The starting design was a nanobody of 118 residues, modelled against a largely helical face of GTP pyrophosphokinase from Gammaproteobacteria. The target sequence may represent a single domain.

Target: MYLFESLNQLIQNYLPEDQIKRLRQAYLVARDAHEGQTRSSGEPYITHPVAVACILAEMKLDYETLMAALLHDVIEDTPATYQDMEQLFGKSVAELVEGCRNLISSSSAIRKRRRPKTFAK

Starting design: QWQLVESGGGLVQAGGSLRLSCTASGFIGSIFEMGWYRQTAGNEREWVAFIFDDGGTLYADSVKGRFTISRDNAKNTVYLQMNSLKPEDTAVYYCATSADDDPDGRSWGQGTPVTVSS

Predicted starting complex, target first:
Amino acid sequence: MYLFESLNQLIQNYLPEDQIKRLRQAYLVARDAHEGQTRSSGEPYITHPVAVACILAEMKLDYETLMAALLHDVIEDTPATYQDMEQLFGKSVAELVEGCRNLISSSSAIRKRRRPKTFAK
Amino acid sequence: QWQLVESGGGLVQAGGSLRLSCTASGFIGSIFEMGWYRQTAGNEREWVAFIFDDGGTLYADSVKGRFTISRDNAKNTVYLQMNSLKPEDTAVYYCATSADDDPDGRSWGQGTPVTVSS
Repeated sequence: MYLFESLNQLIQNYLPEDQIKRLRQAYLVARDAHEGQTRSSGEPYITHPVAVACILAEMKLDYETLMAALLHDVIEDTPATYQDMEQLFGKSVAELVEGCRNLISSSSAIRKRRRPKTFAK
Repeated sequence: QWQLVESGGGLVQAGGSLRLSCTASGFIGSIFEMGWYRQTAGNEREWVAFIFDDGGTLYADSVKGRFTISRDNAKNTVYLQMNSLKPEDTAVYYCATSADDDPDGRSWGQGTPVTVSS
């Protein structure tokens, strides 16, 4: 099951501890925002963005790209907003999340049945 | 062994305020993050607010501007100040946390009921 420890084992040797802490923050936000959502396999939804982040970590991409992978569905599928991402993780990460979500999330099998109307449109 | 203890729930009229507390009893280590959730009968638990050890916060849109999360690290306690309460805020409120050394582990409190009457 892809949880934070799966990602942590890949990044410990190439990212500094401060960036690993920021990735852990992004993971916890995504996990909590996706609470109660499941993949079609029955696993917690959070396992999807973690698996994506692990693929990118194997290619040694930068930590902002890994954070965007963890957060890519949060604005679409949860009550969290772009401004929340910007305030917590900075403008660069928020822009990556906004720019990448259409490419990744449009192929997702996620149902939006619990999403509040905060994204109304 | 340690546990999360919530308190501060109760009955309040719409427009009123409550302050919830969550204390990590018996814990020696560091609590990295703390979240508040709520659950109504027949529904899944929903996230409400989040706070990290460095003070970063995040709120569900339904509570923004009305709820404030804060922490007192010396007491291992996190607070949820709930203002301008509405009947739709009626729920059992839970705190949950992950310890700094186990981000995949999550410990839950027993919950504290909040009822907002019109």

Residues are numbered sequentially along each chain, not by an antibody scheme. All structures were computed, and each effect on binding was judged from the predicted interface rather than measured.

Binder F32 in CDR1, with F50 and F52 in CDR2, lay along the target helix from K21 to D32. CDR3 reached target F4, R24, Y27 and R31, while the framework residues Y37 and W47 met target D32. Salt bridges joined binder E33, D53 and K64 to target R31, K21 and D84, respectively. Each mutant was made from, and compared with, the working design, meaning the best design up to that point.

## Mutant 1

S98D+R106G greatly decreased predicted affinity relative to the working design. In CDR3, S98 had hydrogen-bonded to target R31, and R106 had formed salt bridges with target D32 and E35. Aspartate could in principle pair with an arginine, but glycine cannot replace those bridges. The mutant could not be placed reliably on the target.

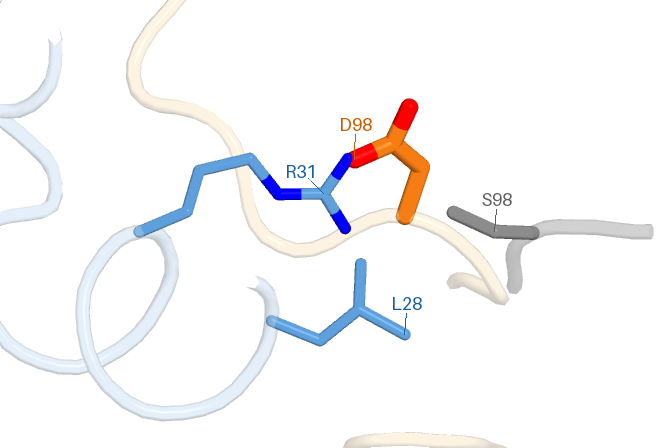
S98D overlaid on the earlier pose near target L28 and R31, with the old side chain gray, the new one orange and target residues blue. In every panel, a dashed line is a polar contact in that particular model; only those that persist from model to model count as bonds in the text.

## Mutant 2

D104M+R106W was predicted to make a far poorer binder. D104 of CDR3 had rested against target L3 and F4, hydrogen-bonding to Y27 and the backbone of F4 and E5. No dependable pose emerged, plausibly because two hydrophobic side chains could reproduce neither this network nor the salt bridges of binder R106.

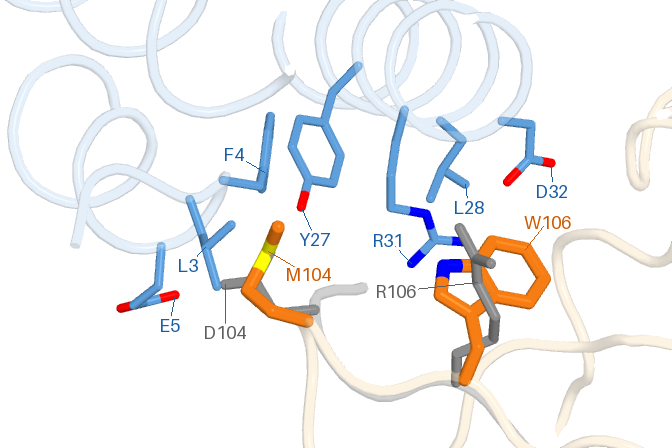
D104M+R106W on the earlier pose, with target F4, Y27, R31 and D32.

## Mutant 3

With F32P+S98W, predicted binding weakened sharply. The ring of binder F32 had covered target K21, R24, Q25 and L28. Proline offers much less surface, while tryptophan puts bulk where a small hydroxyl had met target R31. Either could have contributed, though the new arrangement remained uncertain.

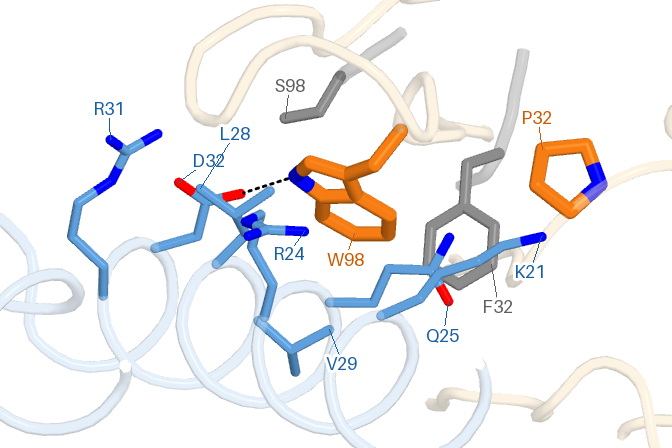
F32P+S98W beside target K21, R24, Q25, L28 and R31.

## Mutant 4

The D53K+D104F mutant was expected to bind much worse. In CDR2, lysine put a positive charge where D53 had paired with target K21, and in CDR3 phenylalanine removed the hydrogen-bonding carboxylate of D104. Repulsion and lost polar bonds are reasonable inferences, but there was no trustworthy pose to confirm them.

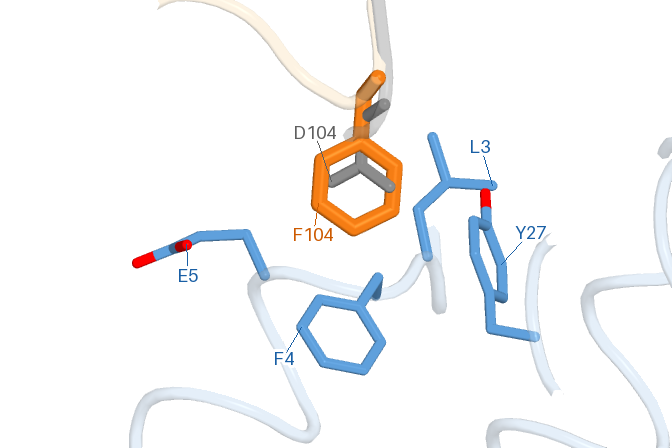
D104F on the earlier pose, among target L3, F4, E5 and Y27.

## Mutant 5

In the G56F+D100E mutant, the modelled hold on the target was weaker. G56 in CDR2 had only grazed target L88, as D100 in CDR3 had target R24. Such marginal contacts do not explain the loss, and the mutant's placement was unclear. Glycine may have allowed a backbone shape that phenylalanine disfavors.

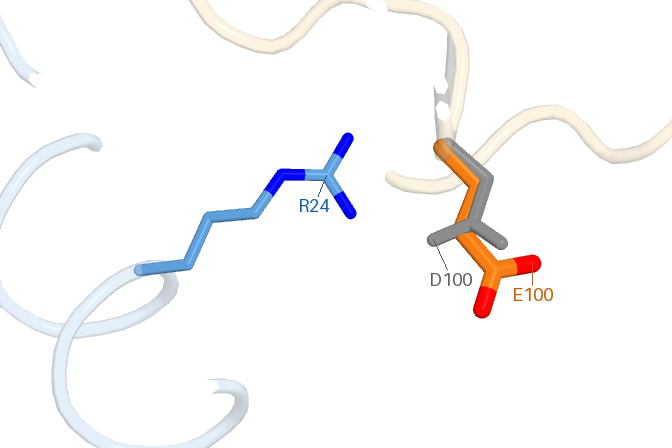
D100E next to target R24.

## Mutant 6

Computed binding with P103S+R106D worsened. P103 of CDR3 had nestled against target F4 and R24, a setting probably less suited to polar serine. Aspartate at binder position 106 would face the acidic target residues D32 and E35 with a like charge, although no convincing pose was obtained.

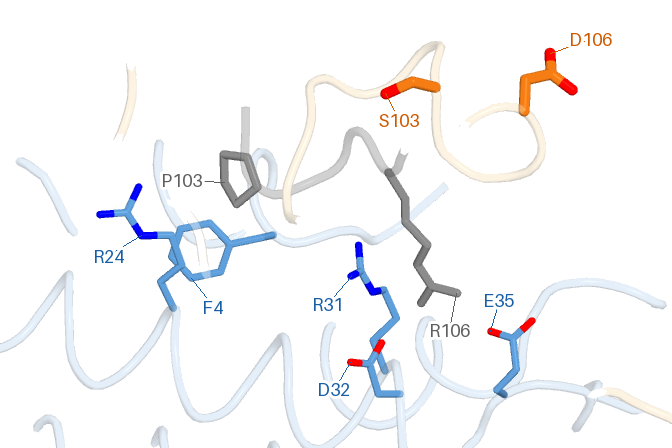
P103S+R106D on the earlier pose, with target F4, R24, D32 and E35.

## Mutant 7

F32Q+D104W lowered predicted affinity far below that of the working design and left the binding geometry unresolved. Glutamine removed the CDR1 ring from the target helix, and tryptophan removed the CDR3 carboxylate from the target's N-terminal backbone. Each site apparently received chemistry unsuited to it, but the effects could not be separated.

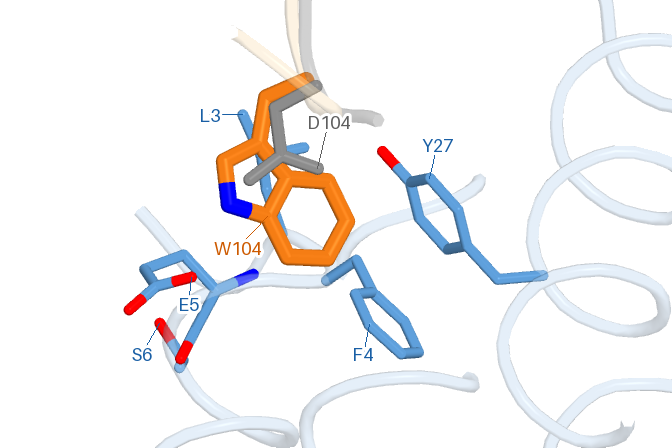
D104W on the earlier pose, near target L3, F4, E5 and Y27.

## Mutant 8

Against the working design, F52Q+L58K was predicted to give a much poorer binder. These CDR2 residues had shared target V29, with F52 also covering target Q25 and L28, and L58 reaching target D84. Polar replacements probably sacrificed hydrophobic packing, and there was no reliable pose to show whether lysine paired with the nearby aspartate.

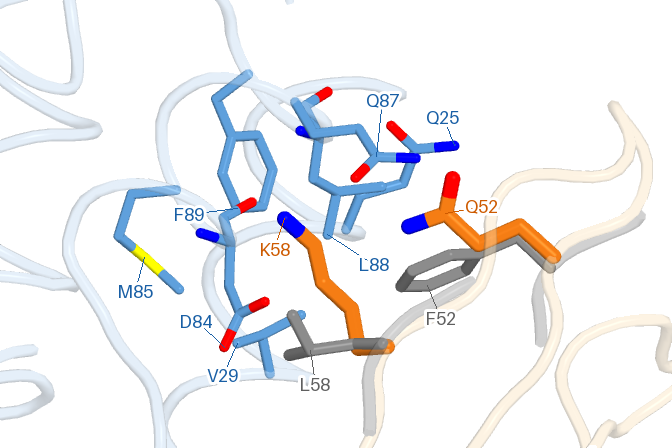
F52Q+L58K on the earlier pose, with target Q25, V29, D84 and L88.

## Mutant 9

With P103Y+D104W, modelled binding fell steeply. Two large aromatic residues replaced compact CDR3 neighbors that had both touched target F4. Crowding may have compounded the loss of the aspartate's hydrogen bonds, though the new contacts could not be established.

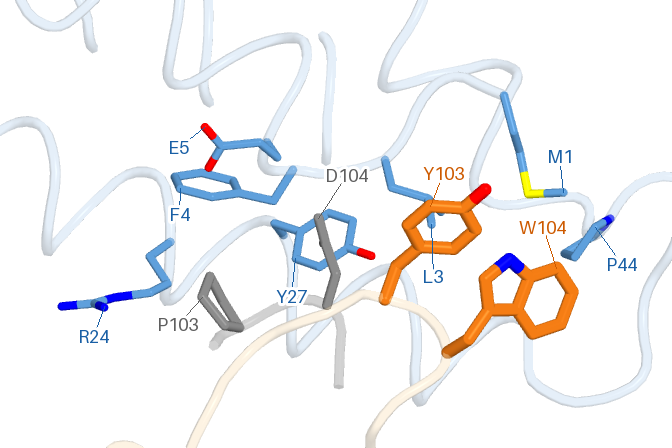
P103Y+D104W on the earlier pose, near target F4, E5, R24 and Y27.

## Mutant 10

The D100E+P103V mutant was predicted to bind better. Where D100 had only brushed target R24, the longer glutamate packed against it and formed a salt bridge and a backbone hydrogen bond, despite approaching the like charge of target E17. Valine kept proline's contacts with target F4 and R24 and the backbone hydrogen bond to R31, and added packing against Y27 and L28.

Both substitutions entered the working design. Neither can take sole credit, and D100E had not been sufficient when paired with G56F.

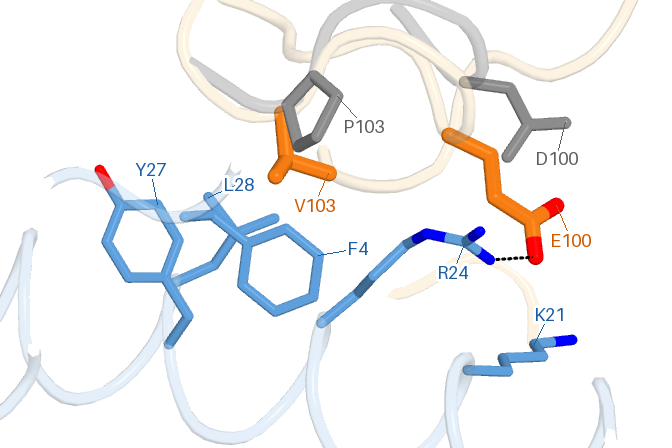
D100E+P103V among target F4, K21, R24, Y27 and L28.

## Mutant 11

In the V103Y+D104P mutant, the computed hold was far weaker, with no well-defined pose. Tyrosine may have been too large for the space valine occupied among target F4, R24, Y27 and L28. Proline would both constrain CDR3 and remove the side chain that accepted hydrogen bonds from the target.

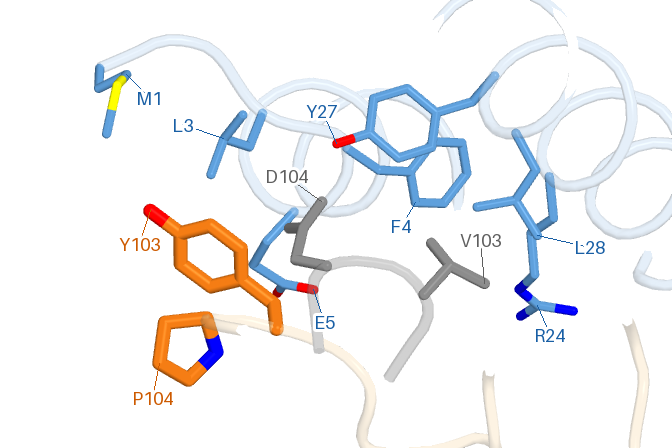
V103Y+D104P on the earlier pose, with target F4, E5, Y27 and L28.

## Mutant 12

Predicted binding with E100D+D104F worsened greatly. The reversion shortened the side chain that had reached target R24, while phenylalanine could not supply the hydrogen bonds of binder D104. CDR3 probably lost two polar attachments at once, although its position was uncertain.

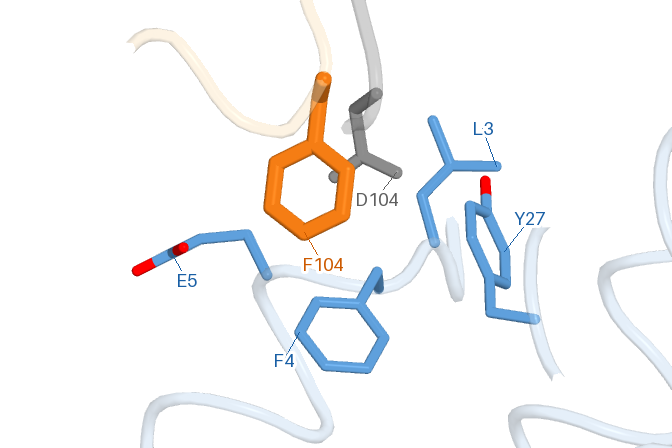
D104F on the earlier pose, beside target L3, F4, E5 and Y27.

## Mutant 13

E33Q+V103F sharply decreased predicted affinity. In CDR1, glutamine still touched target L28 and relieved the like-charge approach to target D32, but lost the salt bridge to R31. Phenylalanine retained valine's packing partners yet lost the backbone hydrogen bond to that same arginine, and binder R106 no longer lay against it. These converging losses suggest that target R31 was an important anchor.

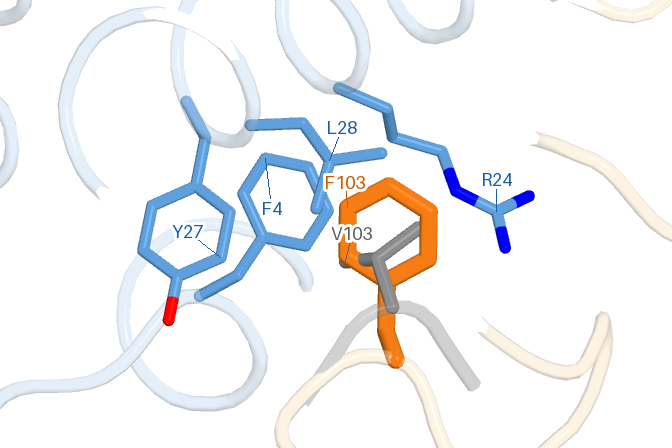
V103F among target F4, R24, Y27 and L28.

## Mutant 14

D54E+V103A was predicted to leave a far poorer binder, with no credible placement. Lengthening D54 in CDR2 may have disturbed its hydrogen bond to target Q25, and alanine would fill less of the space held by binder V103. Preserving charge and nonpolar character was apparently not enough.

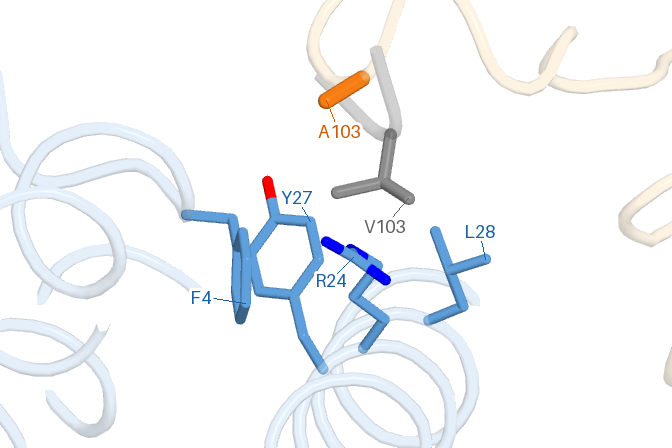
V103A on the earlier pose, with target F4, R24, Y27 and L28.

## Mutant 15

With S98T+D101Y, predicted binding improved. Threonine preserved serine's hydrogen bond to target R31 and its contact with L28, while adding a methyl group. Further along CDR3, D101 had lacked a steady partner, whereas tyrosine lay against target R24, as aromatic rings often do with arginine. Contacts from binder F52 to target L88 and binder D61 to target P79 disappeared.

The new packing may explain the gain, but the tyrosine was not tested alone. Both substitutions were carried forward.

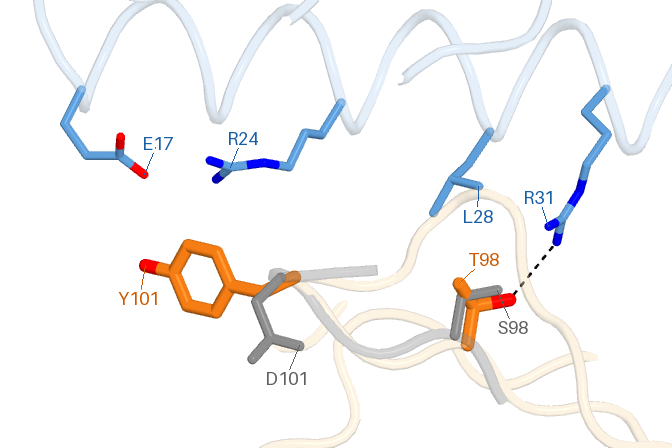
S98T+D101Y with target E17, R24, L28 and R31.

## Mutant 16

The D54L+T57A mutant was expected to bind about as well as the working design. Binder D54 by now scarcely reached target Q25; leucine packed against target K21, R22 and Q25, with a backbone hydrogen bond to the last. Binder position 57 stayed peripheral. Neighboring CDR2 residues gained contacts, including a salt bridge from D53 to target R24, but binder F32 lost target K21, Q25 and L28. Gains and losses seemingly cancelled, and the pair was not retained.

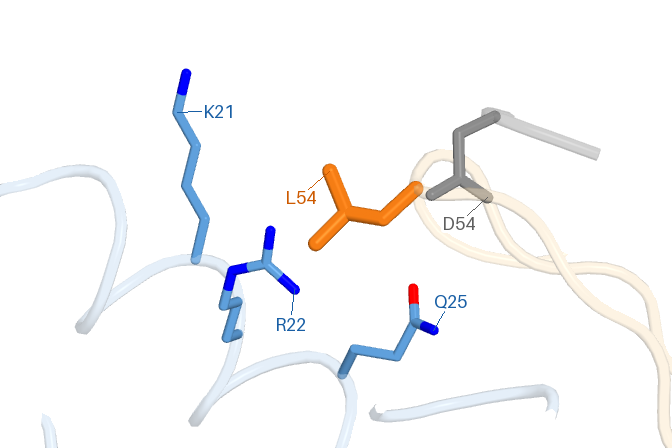
D54L beside target K21, R22 and Q25.

## Mutant 17

In the F32N+D104G mutant, the predicted hold was much weaker and the pose indeterminate. Asparagine lacked the broad surface of binder F32. Glycine could hardly crowd the target, so any harm at binder position 104 more likely came from missing hydrogen bonds or added flexibility.

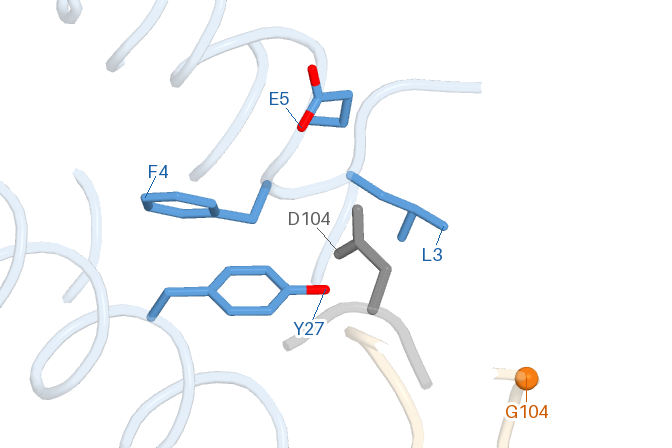
D104G on the earlier pose, near target L3, F4, E5 and Y27.

## Mutant 18

Modelled binding with F50Y+E100Q worsened greatly. Tyrosine kept the CDR2 contacts with target V29 and D32, but neutral glutamine lost the salt bridge to target R24 and only skimmed K21 and R24. Binder E33 also lost its bridge to target R31. These losses probably outweighed a contact gained between binder L58 and target V29.

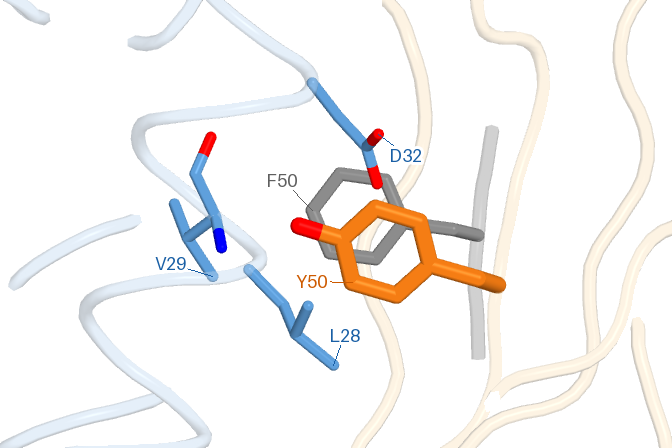
F50Y with target L28, V29 and D32.

## The final design and the target's preferences

The best design was mutant 15, carrying S98T+D100E+D101Y+P103V, all in CDR3. Its predicted binding was far better than that of the starting design, and its interface was modelled with moderate confidence.

Final design: QWQLVESGGGLVQAGGSLRLSCTASGFIGSIFEMGWYRQTAGNEREWVAFIFDDGGTLYADSVKGRFTISRDNAKNTVYLQMNSLKPEDTAVYYCATTAEYDVDGRSWGQGTPVTVSS

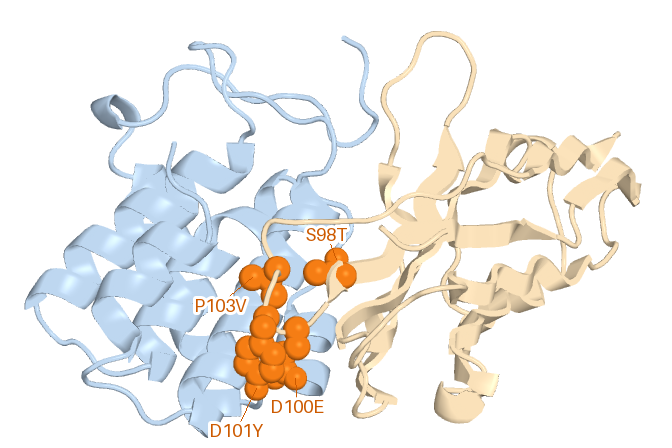
The final complex, with the target pale blue, the binder pale orange and side chains that differ from the start as orange spheres.

The predictions favored a binder that covered the target helix with phenylalanines at positions 32, 50 and 52 and engaged both of its arginines. Target R31 was best served by an acid at binder position 33, a small hydroxyl-bearing residue at 98 and a backbone hydrogen bond from 103. Target R24 suited glutamate at binder position 100 and tyrosine at 101. Valine fitted at binder position 103, aspartate at 104 met the target's N-terminal backbone, and binder D53 and R106 supplied complementary charges.

Because substitutions came in pairs, these individual preferences remain inferences. On that basis, the predictions argued against replacing binder D104 or R106, making its hydrophobic contacts polar, putting an aromatic or very small residue at 103, or neutralizing the acids that faced the target's arginines.